The target is the response regulator protein TodT from Gimesia.

Target sequence: MNMDNLFPDIFLIDDDDAIRNSTSALLNSQGISVIQFNSAEDFLSRTDNTIRGCVISDFHMKEGLNGIDLLKRMQMSDYQLPVIIISGSLTEPDKVEAIASGAYAILEKIDLPQCLLKLINAALNETG

Starting nanobody, numbered sequentially along the chain: EVQLVESGGGLVQAGGSLRLSCVASGIITSLDYLAWYRQPPGNERDWVATIWRDITQYADSVKGRFTVSRDNAKNTLYLQMNSLEPEDTATYYCWDKEHRIWGQGTLVTVSS

Predicted starting complex, target first:
Amino acid sequence: MNMDNLFPDIFLIDDDDAIRNSTSALLNSQGISVIQFNSAEDFLSRTDNTIRGCVISDFHMKEGLNGIDLLKRMQMSDYQLPVIIISGSLTEPDKVEAIASGAYAILEKIDLPQCLLKLINAALNETG
Amino acid sequence: EVQLVESGGGLVQAGGSLRLSCVASGIITSLDYLAWYRQPPGNERDWVATIWRDITQYADSVKGRFTVSRDNAKNTLYLQMNSLEPEDTATYYCWDKEHRIWGQGTLVTVSS
């Protein structure tokens, strides 16, 4: 049995309901299963380090933990899946911190239409 | 081999309710990620609802009207559909990610 089939392909975290729903719809239309969360805290409270797949998280969330906070929490809790950070603008120090905290990749929002699916496929194949 | 069989579809007037069932049979190791999709006549298949562990999620068009649930003892996934609208007319399919299988579908027709 392939253990990866026990989990969604993508855990999607974004506090913007419209963007989160449209991203989920796109992924579902491509046969990529998704579970979405509107905060990093909700994701962390409902999951543990046994999950597999790929996390996609926005960097800037209005309340609570940001994408770097999420990365650090996941690292401290020994999560074993790649994390892709999505951002509209990220300073160079933030990019360095995200990679140092375990981000698999950082994807600028302008590159989303062209790059997201390829990056997801690469991330999922690395864990399999 | 796992098989999924949907039932409960039919003709219903707008404002009415239906409960769809999806029964899984065969050699089942687990049923973790289960979803409902629908295909309106002449259109592509659209995601409707997902259940994974204790998490349920819904497409915007059905939030507040549809509820997904499951009974693990019966290997059955349910979709309770309330306040049905003509736009809900579609063939409804259940999907099991672990075994990568679809049911054969059950037709729901909502008349005005």

All structures and effects described here are computed, and no binding measurement enters the account.

The first step makes R100K in the binder's CDR3, where Arg100 forms a hydrogen bond with target Asn5. In the prediction, the mutation appears to be neutral. Lysine keeps the charge but only brushes Asn5, which suggests that the hydrogen bond contributes little. The starting design is retained.

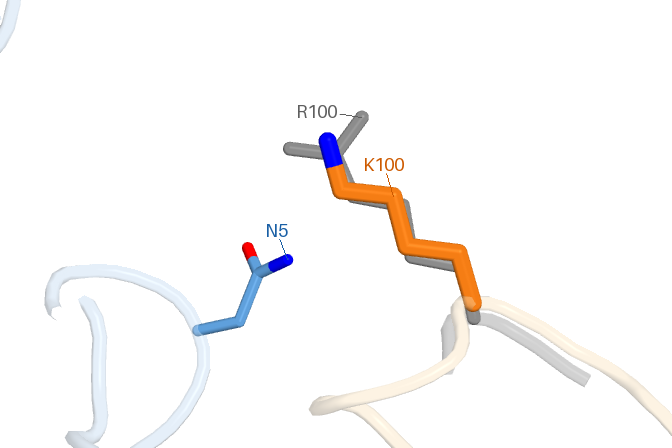
R100K beside target Asn5, with the old side chain in gray, the new one in orange and the target in blue. In every panel, a dashed line is a polar contact in that particular model; the text counts only contacts that most of the models share.

The next step combines D32W and Y33W in CDR1. Binder Asp32 grazes target Leu6, while Tyr33 packs against target Pro8, Ser33 and Ile35 and hydrogen-bonds to the backbone of Val34. The predicted consequence is a loss of binding, and the pair is dropped. Trp32 finds no stable partner, and Trp33 keeps the packing without the hydrogen bond. Binder Tyr37 gains a bond to the target's Asn28 backbone, but CDR3 loses contacts with target Asn5, Leu6 and Phe7. One or both bulky rings may displace that loop.

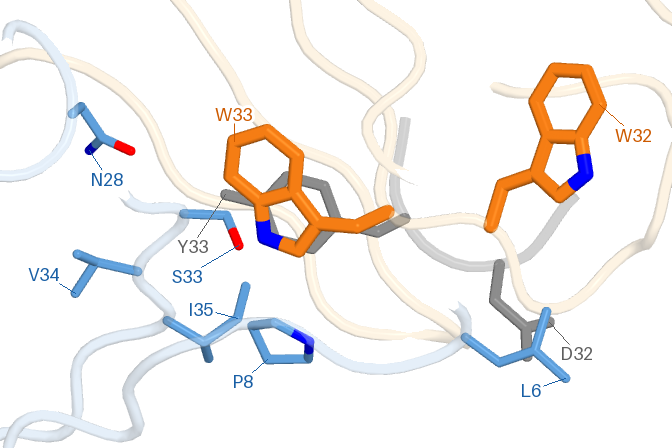
D32W and Y33W with target Leu6, Pro8, Asn28, Ser33, Val34 and Ile35.

S30T alters a CDR1 serine that lies at the fringe of target Leu6. Where it is made, the modelled affinity is preserved. Threonine, with its extra methyl group, does pack against Leu6, but the contact seems too small to matter, and Ser30 stays.

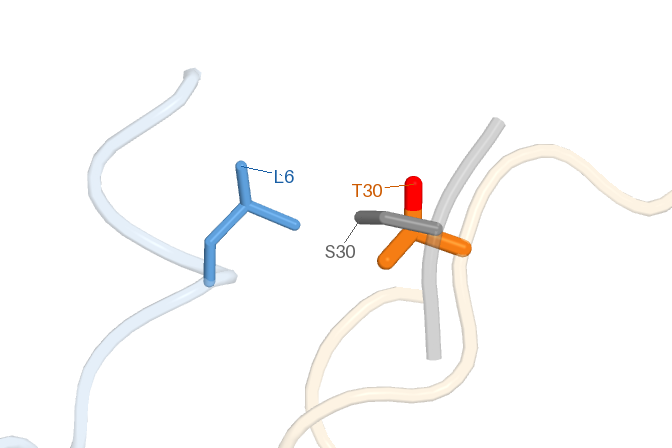
S30T beside target Leu6.

Y33H is then paired with E98T. Binder Tyr33 covers the target's Pro8, Ser33 and Ile35, and Glu98, in CDR3, packs against target Asn5 and Leu6 and bonds to Asn5 through its backbone. For predicted binding, the pair is severely detrimental and is discarded. The binder can no longer be placed reliably on the target, so no contacts are available to divide the blame.

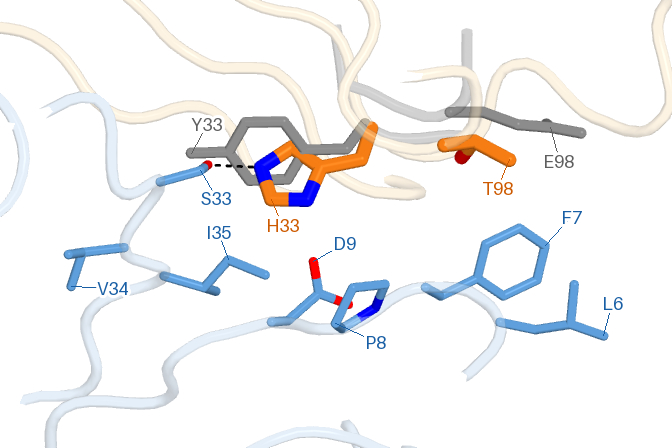
Y33H and E98T with target Leu6, Phe7, Pro8, Asp9, Ser33, Val34 and Ile35.

The following step makes Y33H alone, replacing the same tyrosine and its bond to the target's Val34 backbone. In short, the computed result is far worse. The binding mode is again uncertain, so this mutation suffices to cause a large loss, and it is rejected. The smaller, more polar ring of histidine is probably a poor cover for the nonpolar surfaces of target Pro8 and Ile35.

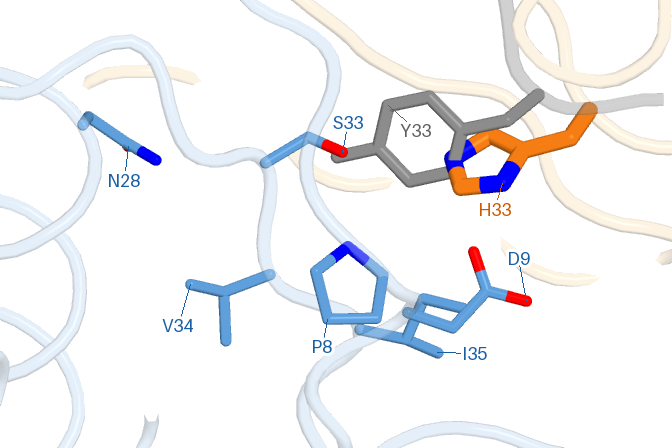
Y33H with target Pro8, Asp9, Asn28, Ser33, Val34 and Ile35.

Y33F removes only the hydroxyl of that tyrosine, the group able to bond to the target's Val34 backbone. After this mutation, the predicted affinity is higher. Phe33 still packs against target Pro8, Ser33 and Ile35, although the hydrogen bond disappears and binder Glu98 stops packing against target Asn5. The ring thus seems to matter more than the hydroxyl, but the contacts do not explain the gain itself. This variant becomes the best design so far.

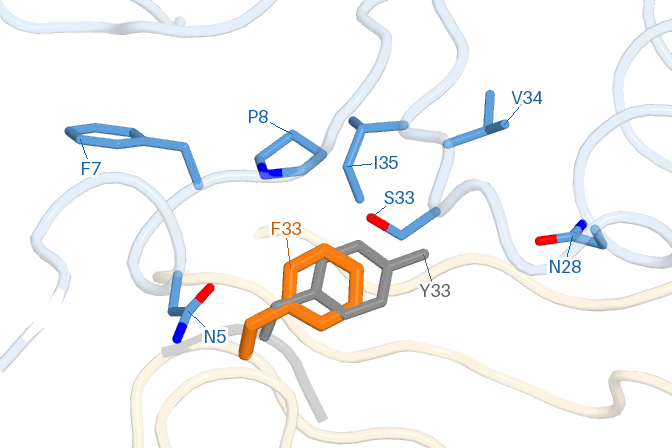
Y33F with target Asn5, Phe7, Pro8, Ser33, Val34 and Ile35.

On that background come S30N in CDR1 and R53L in CDR2. Binder Ser30 skims target Leu6, and Arg53 makes glancing contact with target Phe7, Thr50 and Ile51. According to the modelling, the pair appears to compromise binding severely, and it is set aside. No dependable complex emerges. Such light contacts do not account for so large a loss, and either residue might instead help to shape its loop.

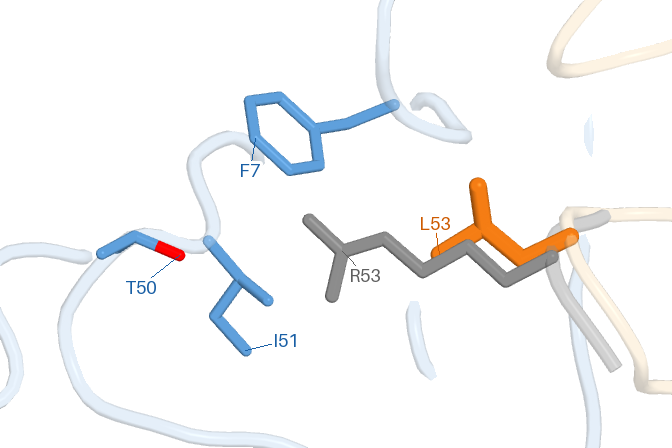
R53L with target Phe7, Thr50 and Ile51.

R100K is now made in the Phe33 design, where Arg100 again bonds to target Asn5. The computed consequence is no appreciable difference. As before, lysine scarcely reaches Asn5, supporting the view that this bond is dispensable. The best design so far keeps its arginine.

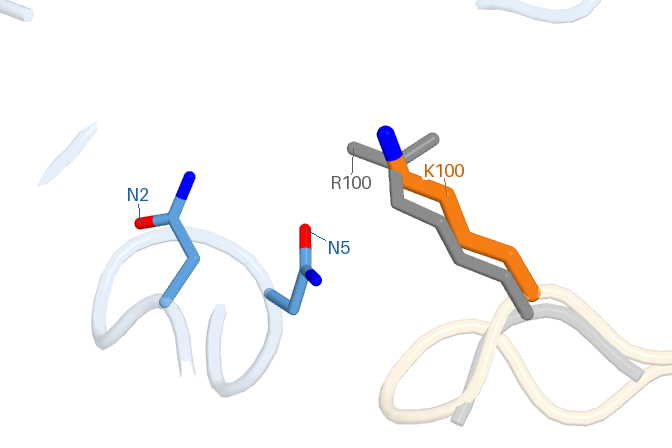
R100K with target Asn2 and Asn5.

K97Q and E98R change adjacent CDR3 residues. Binder Lys97 forms a salt bridge with target Asp9, bonds to the Phe7 backbone and packs against Phe7, Pro8 and Ser33. Binder Glu98 contacts target Asn5 and Leu6. With both mutations, the predicted affinity falls steeply, and neither is kept. Gln97 gives up all of the lysine's contacts for a faint one with Asn5, while Arg98 still packs against Leu6 but lacks the backbone bond to Asn5. Losing the charge that pairs with Asp9 is the likeliest cause, though it is not tested alone.

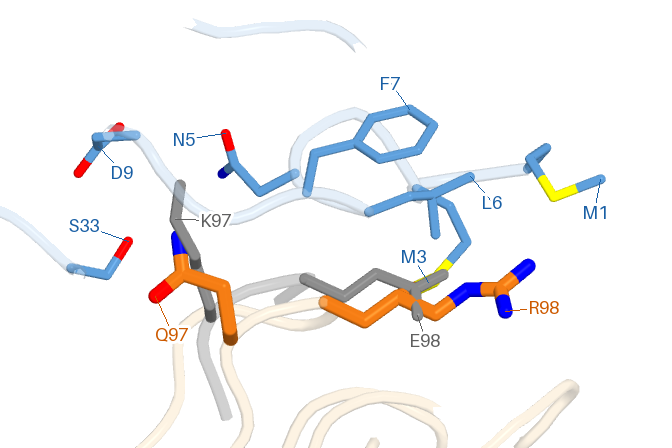
K97Q and E98R with target Asn5, Leu6, Phe7, Asp9 and Ser33.

Another step joins D54R, in CDR2, to K97H. In the best design so far, Asp54 only grazes target Arg46, while Lys97 holds its salt bridge with target Asp9. For modelled binding, this combination is detrimental and is dropped. Arg54 remains at the edge of Arg46, now with a like charge. His97, shorter and mostly uncharged, packs against target Asn5 and forms no salt bridge. Binder Trp52 gains packing on target Ile51, but contacts with target Ile35, Asn28 and Asn21 are lost. The result again suggests a need for lysine at 97, although charge repulsion at 54 may contribute.

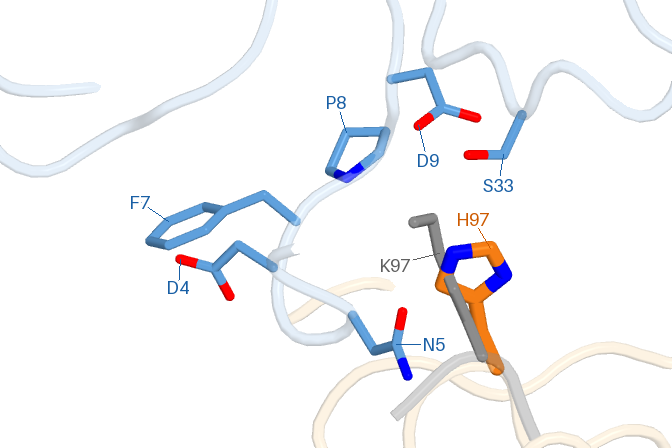
K97H with target Asp4, Asn5, Phe7, Pro8, Asp9 and Ser33.

D32G and E98A replace two acidic binder residues. Asp32 lightly touches target Leu6, and Glu98 packs against it while bonding through its backbone to target Asn5. Taken together, the predicted verdict is better. Gly32 stays marginal, Ala98 forms a backbone-to-backbone hydrogen bond with Asn5, and binder His99 gains packing on target Met1. Shedding two negative charges may suit a stretch of the target that carries Asp4 and Asp9, and smaller side chains may let the loops settle closer. Neither mutation can be credited alone, and both enter the best design so far.

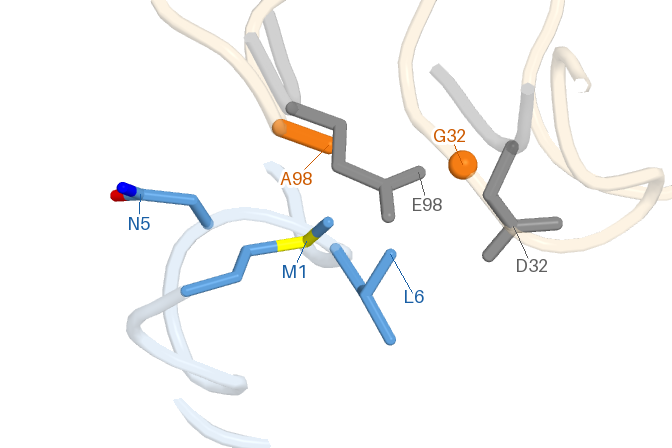
D32G and E98A with target Met1, Asn5 and Leu6.

F33I is next combined with Q57K. Binder Phe33 rests on target Pro8, Ser33 and Ile35, while Gln57, in CDR2, packs against target Ile35 and Gln36 and bonds to the Gln36 backbone. After these mutations, the expected affinity is much lower, and they are discarded. The position of the binder becomes uncertain. Branched isoleucine may fail to replace a flat ring, and lysine may not reproduce the hydrogen bond of the glutamine amide, but the two effects cannot be separated.

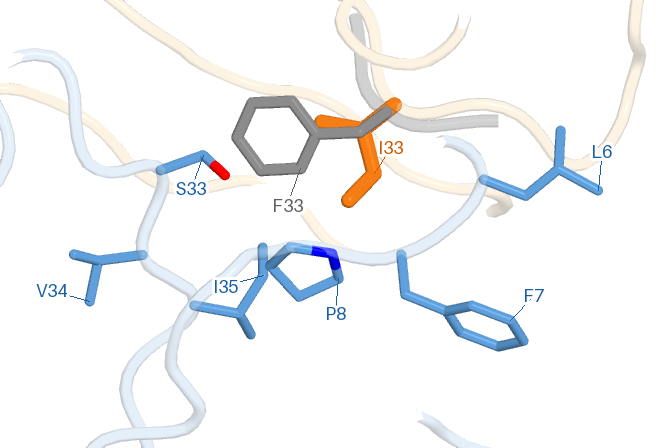
F33I, laid onto the earlier design's pose, with target Leu6, Phe7, Pro8, Ser33, Val34 and Ile35.

L31R and F33Y both lie in CDR1, where Leu31 brushes target Leu6 and Phe33 covers target Pro8, Ser33 and Ile35. In the prediction, the pair appears to boost binding and yields the new best design so far. Arg31 remains peripheral, while Tyr33 keeps the packing and restores the bond to the target's Val34 backbone. That bond is a plausible source of the gain, yet phenylalanine was preferred earlier. Either the changed surroundings now favor tyrosine, or replacing Leu31 helps in a way the contacts do not show.

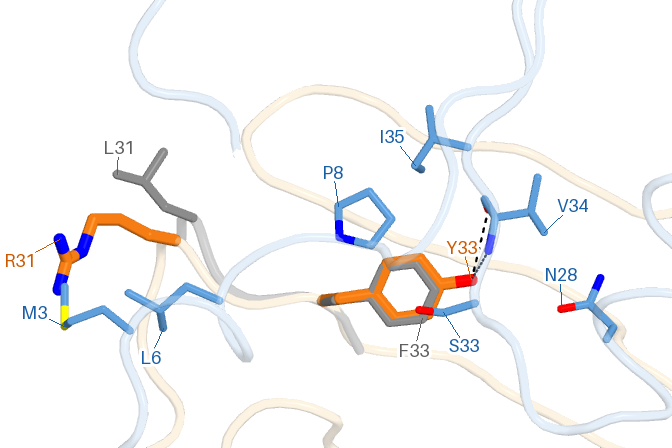
L31R and F33Y with target Met3, Leu6, Pro8, Ser33, Val34 and Ile35.

G32N and R53V follow. Binder Gly32 grazes target Leu6, and Arg53 skirts target Phe7, Asp48, Thr50 and Ile51. The computed consequence is a loss, and the pair is rejected. Asn32 stays marginal and Val53 has no persistent contact. Binder Ala98 gains packing on target Asn5, while Thr29 loses its packing on Leu6. Both steps that make position 53 hydrophobic fare poorly, perhaps because arginine complements the nearby Asp48, though each includes a second mutation.

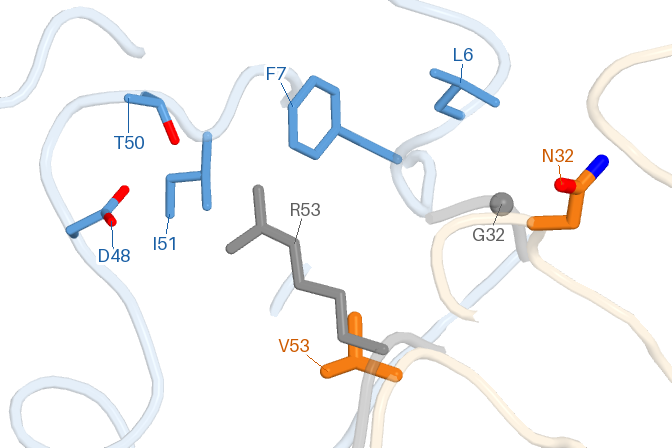
G32N and R53V with target Leu6, Phe7, Asp48, Thr50 and Ile51.

Y33E is made together with R100P. Binder Tyr33 has its usual packing and its bond to target Val34, whereas Arg100 now only brushes target Asn5. Where both are replaced, the modelled affinity drops sharply, and the variant is abandoned. Glu33 bonds to target Ser33 but no longer packs against Pro8 or Ile35, and Pro100 stays peripheral. Binder Trp95 gains contact with target Ser33, while Trp47 loses target Asn28. A charge on this largely nonpolar patch probably explains much of the loss, although proline may also distort CDR3.

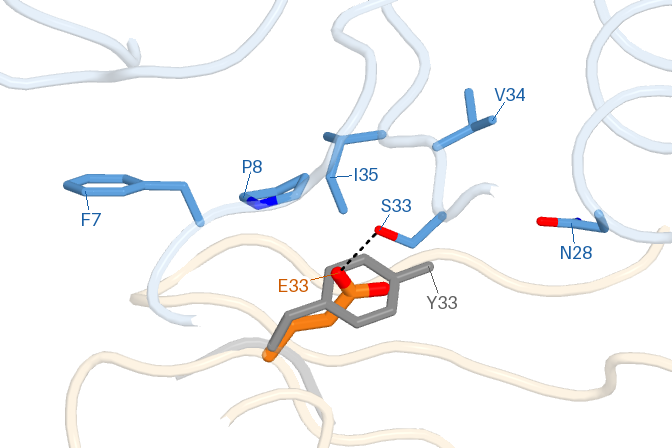
Y33E with target Phe7, Pro8, Asn28, Ser33, Val34 and Ile35.

R31E reverses the charge of a CDR1 residue at the margin of target Leu6. For predicted binding, it is neutral, and Arg31 is retained. Glutamate touches Leu6 just as lightly. The earlier gain from L31R with F33Y is therefore unlikely to depend on a positive charge here.

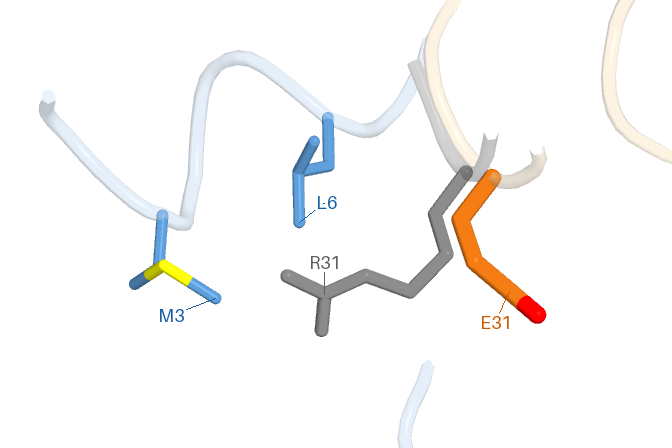
R31E with target Met3 and Leu6.

G32N is then paired with I55L in CDR2. Binder Gly32 lies at the edge of target Leu6, and Ile55 packs against target Ile35, Phe37 and Arg46. Summed up, the predicted effect is neutral, and the pair is not adopted. Leu55 keeps Phe37 and Arg46 but loses Ile35, so a similar aliphatic side chain seems adequate. Asn32 remains marginal, binder Thr29 again loses target Leu6, and Ala98 gains a backbone bond with target Asn5. The apparent tolerance of G32N points to R53V as the likelier cause of the earlier loss.

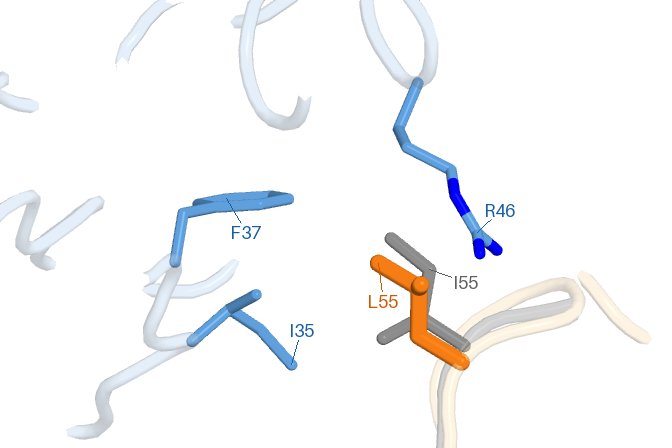
I55L with target Ile35, Phe37 and Arg46.

The best design overall carries L31R, D32G and E98A, with position 33 returned to tyrosine. It has a confidently modelled interface and is predicted to bind far better than the starting design.

Final sequence: EVQLVESGGGLVQAGGSLRLSCVASGIITSRGYLAWYRQPPGNERDWVATIWRDITQYADSVKGRFTVSRDNAKNTLYLQMNSLEPEDTATYYCWDKAHRIWGQGTLVTVSS

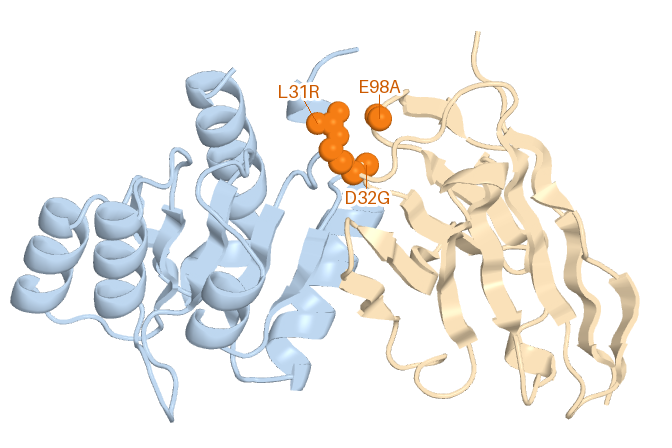
The whole final complex, with the target in pale blue, the binder in pale orange and the side chains that differ from the start as orange spheres.

Against this target, the predictions favor a six-membered aromatic ring at binder position 33, either tyrosine or phenylalanine, over target Pro8, Ser33 and Ile35. They also favor Lys97 paired with target Asp9. In CDR2, the preferred design has an aliphatic residue at 55 against target Phe37 and Arg46, Gln57 bonded to the Gln36 backbone, Asp54 opposite Arg46 and arginine at 53. Binder Trp52 spans target Phe7, Pro8, Phe11, Ile35 and Ile51, while framework residues Tyr37 and Trp47 meet target Asn28 and Asp60 meets Asn21, although none of these is varied.

Small, uncharged residues at binder positions 32 and 98 are favored as a pair, whereas position 31 accepts either charge and position 100 either arginine or lysine. The predictions weigh most clearly against histidine at 33. On the evidence of paired mutations, they also discourage tryptophan, isoleucine or glutamate there, a hydrophobic residue at 53, and loss of the positive charge at 97.